# Mutating a nanobody against FRMPD2

The target is human FERM and PDZ domain-containing protein 2 (FRMPD2).

Target sequence: RDLCVVLLNGQHLEVKCDVESTVGAVFNAVTSFANLEELTYFGLAYMKSKEFFFLDSETRLCKIAPEGWREQPQKTSMNTFTLFLRIKFFVSHYGLLQHSLTRHQFYLQLRKDILEERLYCNEEILLQLGVLALQAEFGNYPKEQVESKPYFHVEDYIPASLIERMTALRVQVEVSEMHRLSSALWGEDAELKFLRVTQQLPEYGVLVHQVFSEKRRPEEEMALGICAKGVIVYEVKNNSRIAMLRFQWRETGKISTYQKKFTITSSVTGKKHTFVTDSAKTSKYLLDLCSAQHGFNAQMG

Starting nanobody, numbered sequentially along its chain: EVQLVESGGGLVQPGGSLTLSCAASGFTFSSKRLAWYRQAPGKKRELVAYITSEGSTVYMDSVKGRFTISRDNAKNSVYLQMNSLRAEDTAVYYCAKEDGYKIATGTYMYDYWGQGTLVTVSS

A model of the two together, with the target as the first chain:
Amino acid sequence: RDLCVVLLNGQHLEVKCDVESTVGAVFNAVTSFANLEELTYFGLAYMKSKEFFFLDSETRLCKIAPEGWREQPQKTSMNTFTLFLRIKFFVSHYGLLQHSLTRHQFYLQLRKDILEERLYCNEEILLQLGVLALQAEFGNYPKEQVESKPYFHVEDYIPASLIERMTALRVQVEVSEMHRLSSALWGEDAELKFLRVTQQLPEYGVLVHQVFSEKRRPEEEMALGICAKGVIVYEVKNNSRIAMLRFQWRETGKISTYQKKFTITSSVTGKKHTFVTDSAKTSKYLLDLCSAQHGFNAQMG
Amino acid sequence: EVQLVESGGGLVQPGGSLTLSCAASGFTFSSKRLAWYRQAPGKKRELVAYITSEGSTVYMDSVKGRFTISRDNAKNSVYLQMNSLRAEDTAVYYCAKEDGYKIATGTYMYDYWGQGTLVTVSS
């Protein structure tokens, strides 16, 4: 059987596996191909509704594969099975990563998350990050260009929402001018500065998942941000999210689930905060993700 | 109402085998971790094995290789196959379901228990 794994550099890797293969087997093959040595930060995920869901290494591929993948050993246009190599655990400082290839993977994912608007920041920072990505790929501003002729596609460096607000022309002009005025910086050095900027963002390393209010009007959209530091509760309106509550792990007594419900119990107040998910599987996944992030936090000290 | 009913206990000779069963109701069985615990006379209740919703299994060291936990989501049942039984395996065995994750200990909680089934291993 065939499945596709999308790497952070955009490569689509075709992996040959048995019907009874596990996620762990695929992970080992993919990370060996990518020459990754610091594996503890990474996982395989599937995408559902623009969100990534990480898989346990013991999970059998047939349990998560699209319909018909198990019965048809040859790939067809309608039964493509796709997984994603993603970072699950984000270090507080990139200097804790021992290998340049690992830091490069963090850069690639953070850049993709900025562009795909999974990681938010203000306009000034978005432009700065775009210029840093240009410097990482091109180095210095190109010599002697035809005036006003673009040397990059704005959508490759700046998120679509900012392009819409500023217009593509204004973005192209401002990013080009900032690139022209920037000091010499390229390759890994530009990537490290990108990492330094992004690791300071409030939502750095936060894994965001859609949930709904239990006690408010039905279908009021909320989100949970789960990270090494704890859990963030967001209210979502007009395609934006606003942090309403933050729970550090030391302020959290228990996390529990019941059917589609996910509950955080405060150790400080004893109050229970309950959210509705789309399935019992999702509520359990969020509990397990909290367990994993809490365990990672304890390791980082 | 959550219900967990254990069965299959009995008297067996050392080296023998037993299969314990636990029938569950009142919750979404397929989404929960299930565990077997045991309590020997005069001792504290201890975790024997658990199985995740995905089918991953974990065993205490003293039973690893001898005991096998499994689940059948269609029958809402969890099983413990016990082979090569020893006298120290004598205990009341309890089926338990996951009830959350406690931050202070970094452990999953199992707060719903059956009434237990007695396993006696003796000559």

All structures and outcomes here come from computation, and none has been measured in an experiment.

## D99→Q

What happens when the binder's D99, in CDR3, becomes a neutral glutamine? The design is predicted to bind more tightly and becomes the running best.

D99 forms a salt bridge and a backbone hydrogen bond with K254, on a strand of the target. Q99 only grazes target K254, S256 and T257, while binder M109 now settles against K254. Giving up a salt bridge can pay, perhaps because a charged group is costly to strip of water.

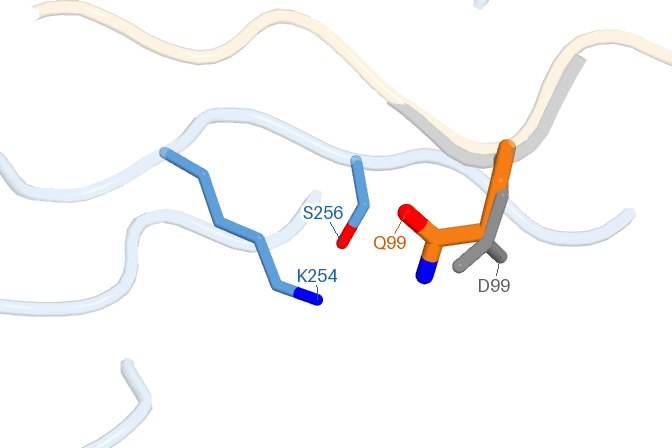
D99→Q beside target K254 and S256, with the old side chain in gray, the new one in orange and target residues in blue. In every panel, a dashed line is a polar contact in that particular model; the discussion ignores those that don't recur across predictions.

## T28→L/K32→F/E98→D

How does the binder fare with leucine and phenylalanine in CDR1 and a shorter acid in CDR3? Predicted affinity is about the same, so the running best stands.

Binder position 28 trades a faint touch on target A280 for packing against K281. F32 loses the lysine's hydrogen bond to target T257 and rests on the helix residue K284. D98 keeps the salt bridge to K284 but loses the glutamate's packing there. Gains and losses may cancel, or each may be small.

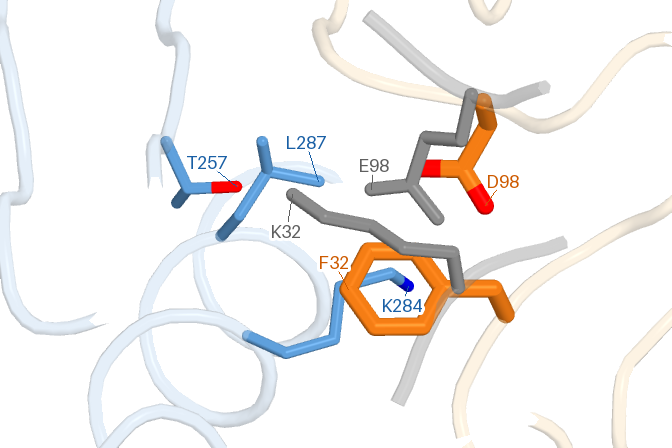
E98→D and K32→F with target T257, K284 and L287.

## I103→L/Y108→R

What follows from putting leucine at 103 and arginine at 108, both in CDR3? Predicted affinity falls sharply, and both mutations are dropped.

In the running best, I103 nestles against target W249, T252, G253 and H294 and pairs its backbone with G253. Binder Y108 lies on target L287 and S291 and hydrogen-bonds to D288. The variant cannot be placed reliably on the target. Altered branching at 103, the loss of the ring at 108, or both could be responsible.

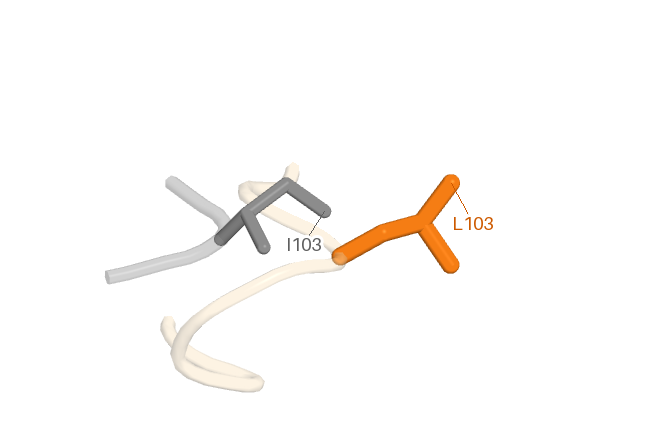
I103→L, with the previous binder overlaid on the new pose.

## K32→Y/E54→G/M109→Y

What do tyrosines in CDR1 and CDR3 do alongside a glycine in CDR2? The combination is computed to be favorable, and all three mutations are carried forward.

Binder Y32 leans on target K284 in place of the lysine's hydrogen bond to T257. G54 gives up the glutamate's packing against target T59, but also removes a negative charge near target D56. Y109 covers target K254, as methionine does. Reduced repulsion and rings lying along lysine chains are plausible benefits, though no single mutation can take the credit.

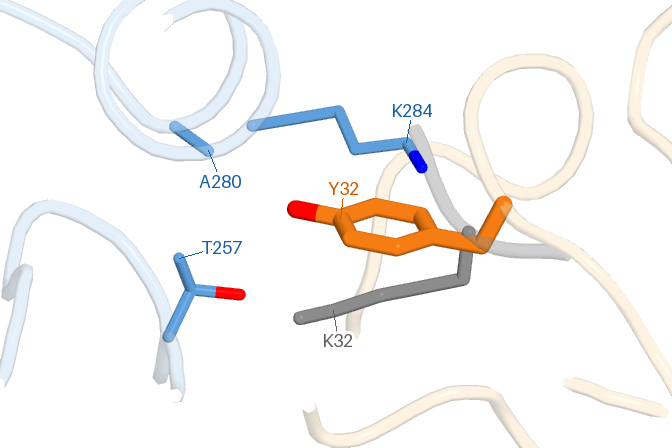
K32→Y with target T257, A280 and K284.

## Q99→A

Does trimming binder Q99 to alanine matter? The prediction is essentially level, and the running best keeps glutamine.

By this stage Q99 makes a backbone-to-backbone hydrogen bond with target T257, and alanine preserves it. The glutamine side chain therefore seems to add little. New contacts from binder G54 to target E58 and binder Y112 to target Y258 bring no clear benefit.

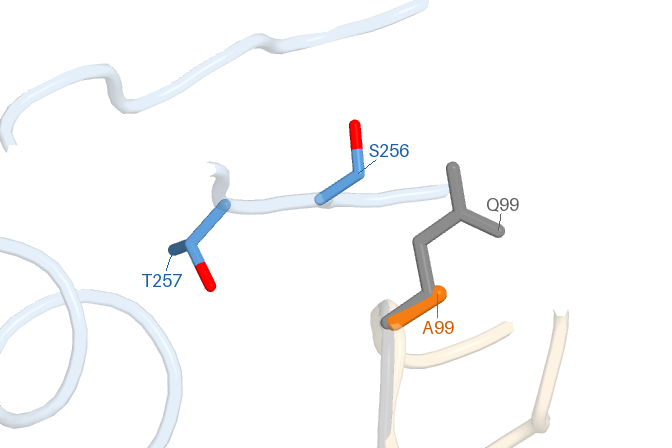
Q99→A next to target S256 and T257.

## Y109→W

What is the effect of a larger aromatic ring at binder position 109? The variant is predicted to bind more weakly, so tyrosine stays.

Y109 lies against target K254, and tryptophan extends that contact to I255 and S256. Hydrogen bonds appear elsewhere, but the backbone bond between binder Q99 and target T257 disappears. The bulkier ring may nudge CDR3 out of alignment with the target strand.

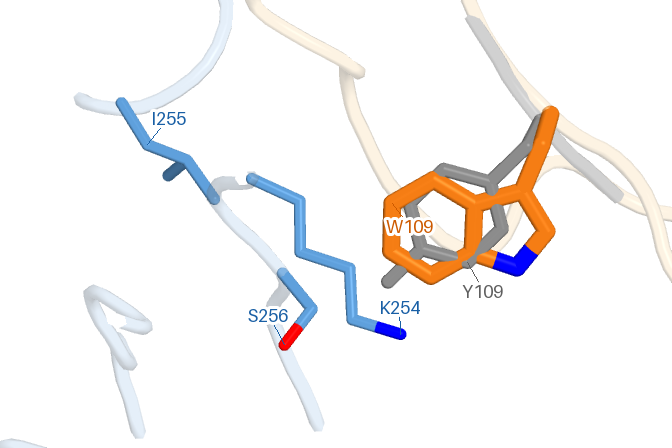
Y109→W with target K254, I255 and S256.

## Q99→V

How does valine compare with glutamine at binder position 99? It comes out slightly ahead in the prediction and enters the running best.

Both residues make the same backbone hydrogen bond with target T257, so the contacts do not explain the difference. Valine's branched side chain favors an extended backbone, which may suit pairing with a strand.

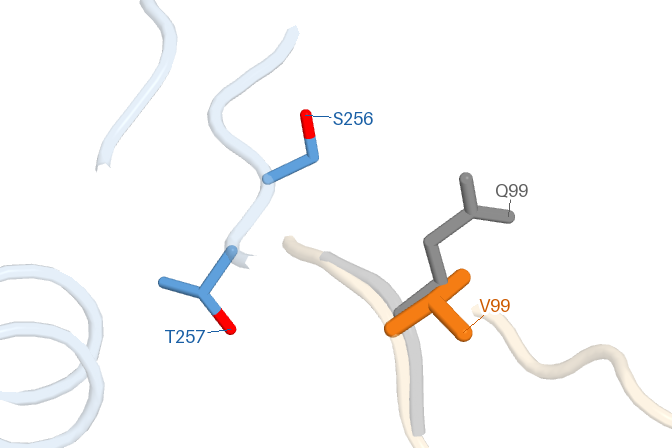
Q99→V alongside target S256 and T257.

## K102→D

What does reversing the charge at CDR3 position 102 do? Predicted affinity hardly moves, and the running best is unchanged.

Binder K102 only brushes target G253 and K254, whereas aspartate sits against K254. Binder G54 also gains a backbone hydrogen bond to target E58. An acid beside a lysine looks attractive, but no salt bridge forms, which may be why so little changes.

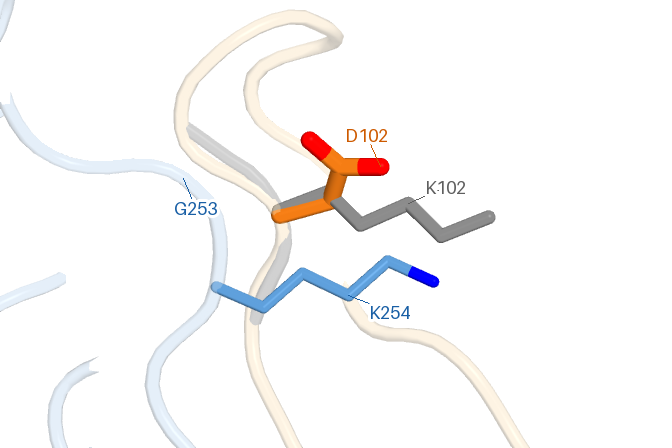
K102→D near target G253 and K254.

## A104→S/G106→L

How does CDR3 respond to serine at 104 and leucine at 106? The pair is computed to be unfavorable and is left behind.

Binder position 104 skims target G253 as either residue, while L106 presses on target H294, which glycine scarcely reaches. This added contact does not account for the loss. One possibility is that the loop needs a backbone shape that glycine adopts easily, although the serine could also contribute.

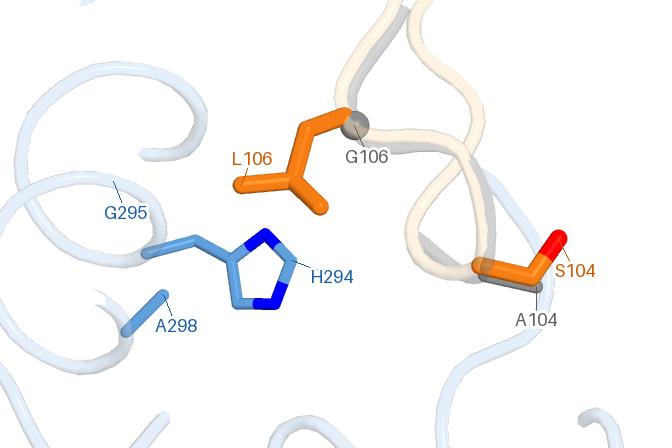
G106→L and A104→S with target H294, G295 and A298.

## K102→N/Y109→D

What comes of asparagine at binder position 102 together with aspartate at 109? This design comes out behind in the prediction, and neither mutation is kept.

N102 stays at the fringe of target G253 and K254, much like the lysine. D109 replaces the tyrosine's packing against K254 with a salt bridge. Since little changes at 102, the lost ring is the likelier cause: covering the lysine's hydrocarbon chain may be worth more than pairing with its charge.

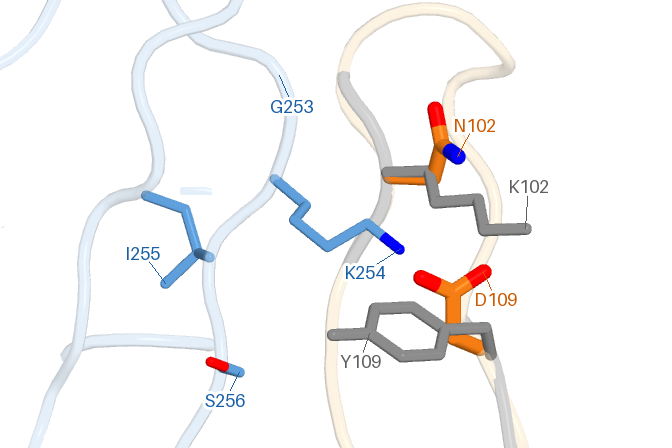
Y109→D and K102→N with target G253, K254, I255 and S256.

## S31→D/K102→D

What if the binder carries aspartates at both 31, in CDR1, and 102? Predicted affinity rises slightly, and both join the running best.

S31 makes only glancing contact with target K284, whereas D31 forms a salt bridge with K63 on a target helix. D102 again rests against target K254. Because K102→D alone is neutral on the same background, the small gain probably comes from D31, by itself or in concert with D102.

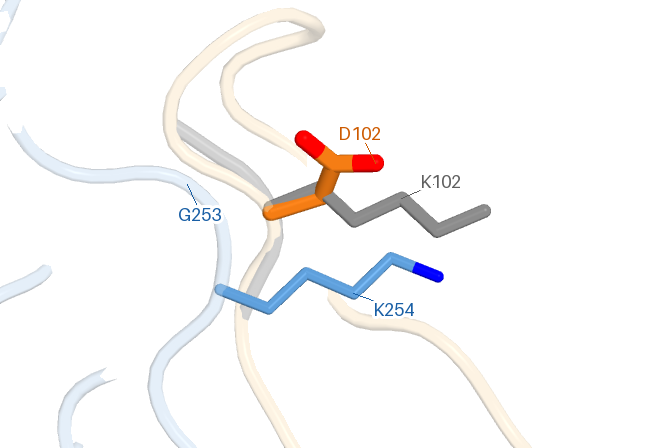
K102→D with target G253 and K254.

## G100→M/D102→Y

What happens with methionine at 100 and tyrosine at 102 in CDR3? The variant is predicted to bind far more weakly, and the running best holds.

Binder G100 lightly touches target I255, S256 and L287, where strand and helix meet, and D102 lies against K254. No trustworthy pose emerges for the variant. There may be no room for a long side chain at 100, though a contribution from Y102 cannot be excluded.

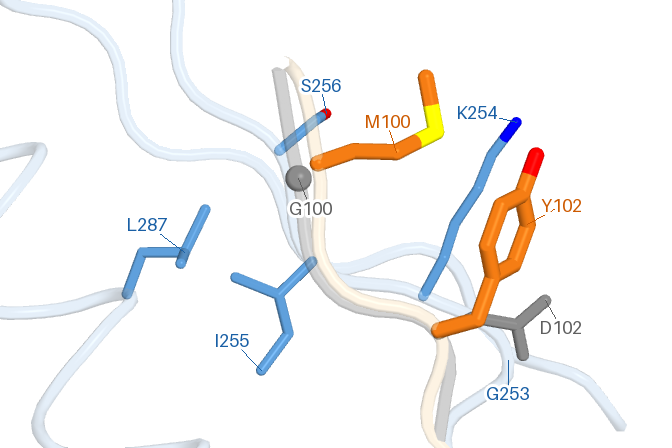
G100→M and D102→Y with target G253, K254, I255, S256 and L287.

## V99→Y/Y101→Q

How does the binder do with tyrosine at 99 and glutamine at 101? It comes out far behind in the prediction, and both mutations are discarded.

V99 and Y101 pair their backbones with target T257 and I255, respectively. The Y101 side chain also lies across target L287, S291 and H294 and hydrogen-bonds to H294. The variant's placement is too uncertain to assign contacts. Losing that ring could remove an anchor, and tyrosine at 99 could crowd the strand, but this round cannot separate the two.

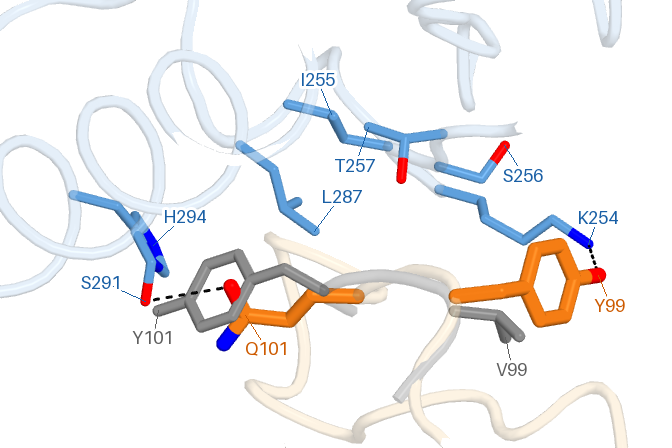
Y101→Q and V99→Y with target K254 through T257, L287, S291 and H294.

## D102→Q

What does exchanging binder D102 for glutamine do? Predicted binding is about as tight as before, so aspartate remains.

Both side chains rest against target K254, and a new backbone hydrogen bond from binder S30 to target K63 makes no evident difference. Charge at 102 appears to matter little.

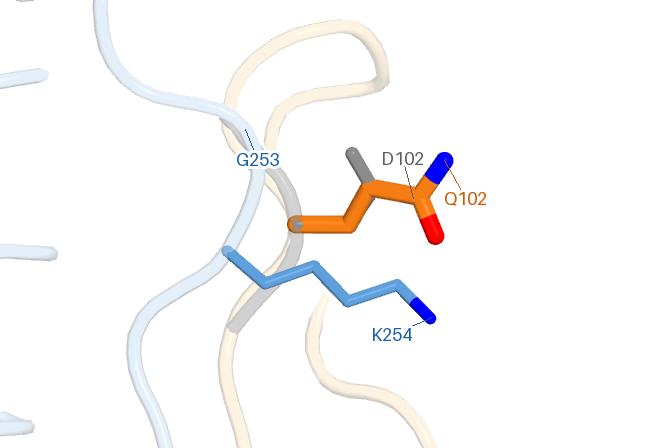
D102→Q beside target G253 and K254.

## S31→D/K32→Y/E54→G/D99→V/K102→D/M109→Y

The best design overall carries these mutations. It has a confidently modelled interface and is predicted to bind far more tightly than the starting nanobody.

Final sequence: EVQLVESGGGLVQPGGSLTLSCAASGFTFSDYRLAWYRQAPGKKRELVAYITSGGSTVYMDSVKGRFTISRDNAKNSVYLQMNSLRAEDTAVYYCAKEVGYDIATGTYYYDYWGQGTLVTVSS

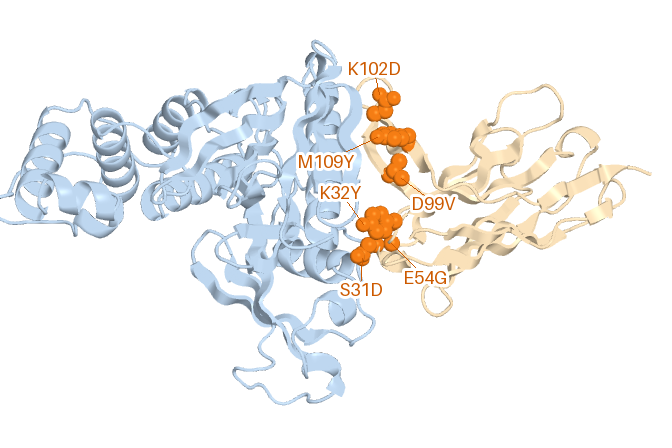
The whole final complex, with the target in pale blue, the binder in pale orange and side chains that differ from the start as orange spheres.

## What the predictions favor

Against FRMPD2, the predictions favor a CDR3 that pairs with the target strand while covering the neighboring helix. The backbones of binder V99, Y101 and I103 bond to target T257, I255 and G253. Tyrosines at binder 101 and 108 supply packing and hydrogen bonds along the helix from L287 to H294, and isoleucine at 103 fits against target W249.

Around this core, binder position 99 does best with a modest, uncharged side chain, with valine slightly ahead. Tyrosine at 109 suits target K254, and 102 accepts lysine, aspartate or glutamine. An acid at 31, facing target K63, seems to help a little. Binder Y32 and E98 both meet target K284, although Y32, like G54, is supported only as part of a combination.

The predictions argue against aspartate at binder 99 and against tryptophan at 109. With less certainty, since these mutations come in pairs, they also disfavor aspartate at 109, bulk in place of G100 or G106, and replacing Y101, I103 or Y108.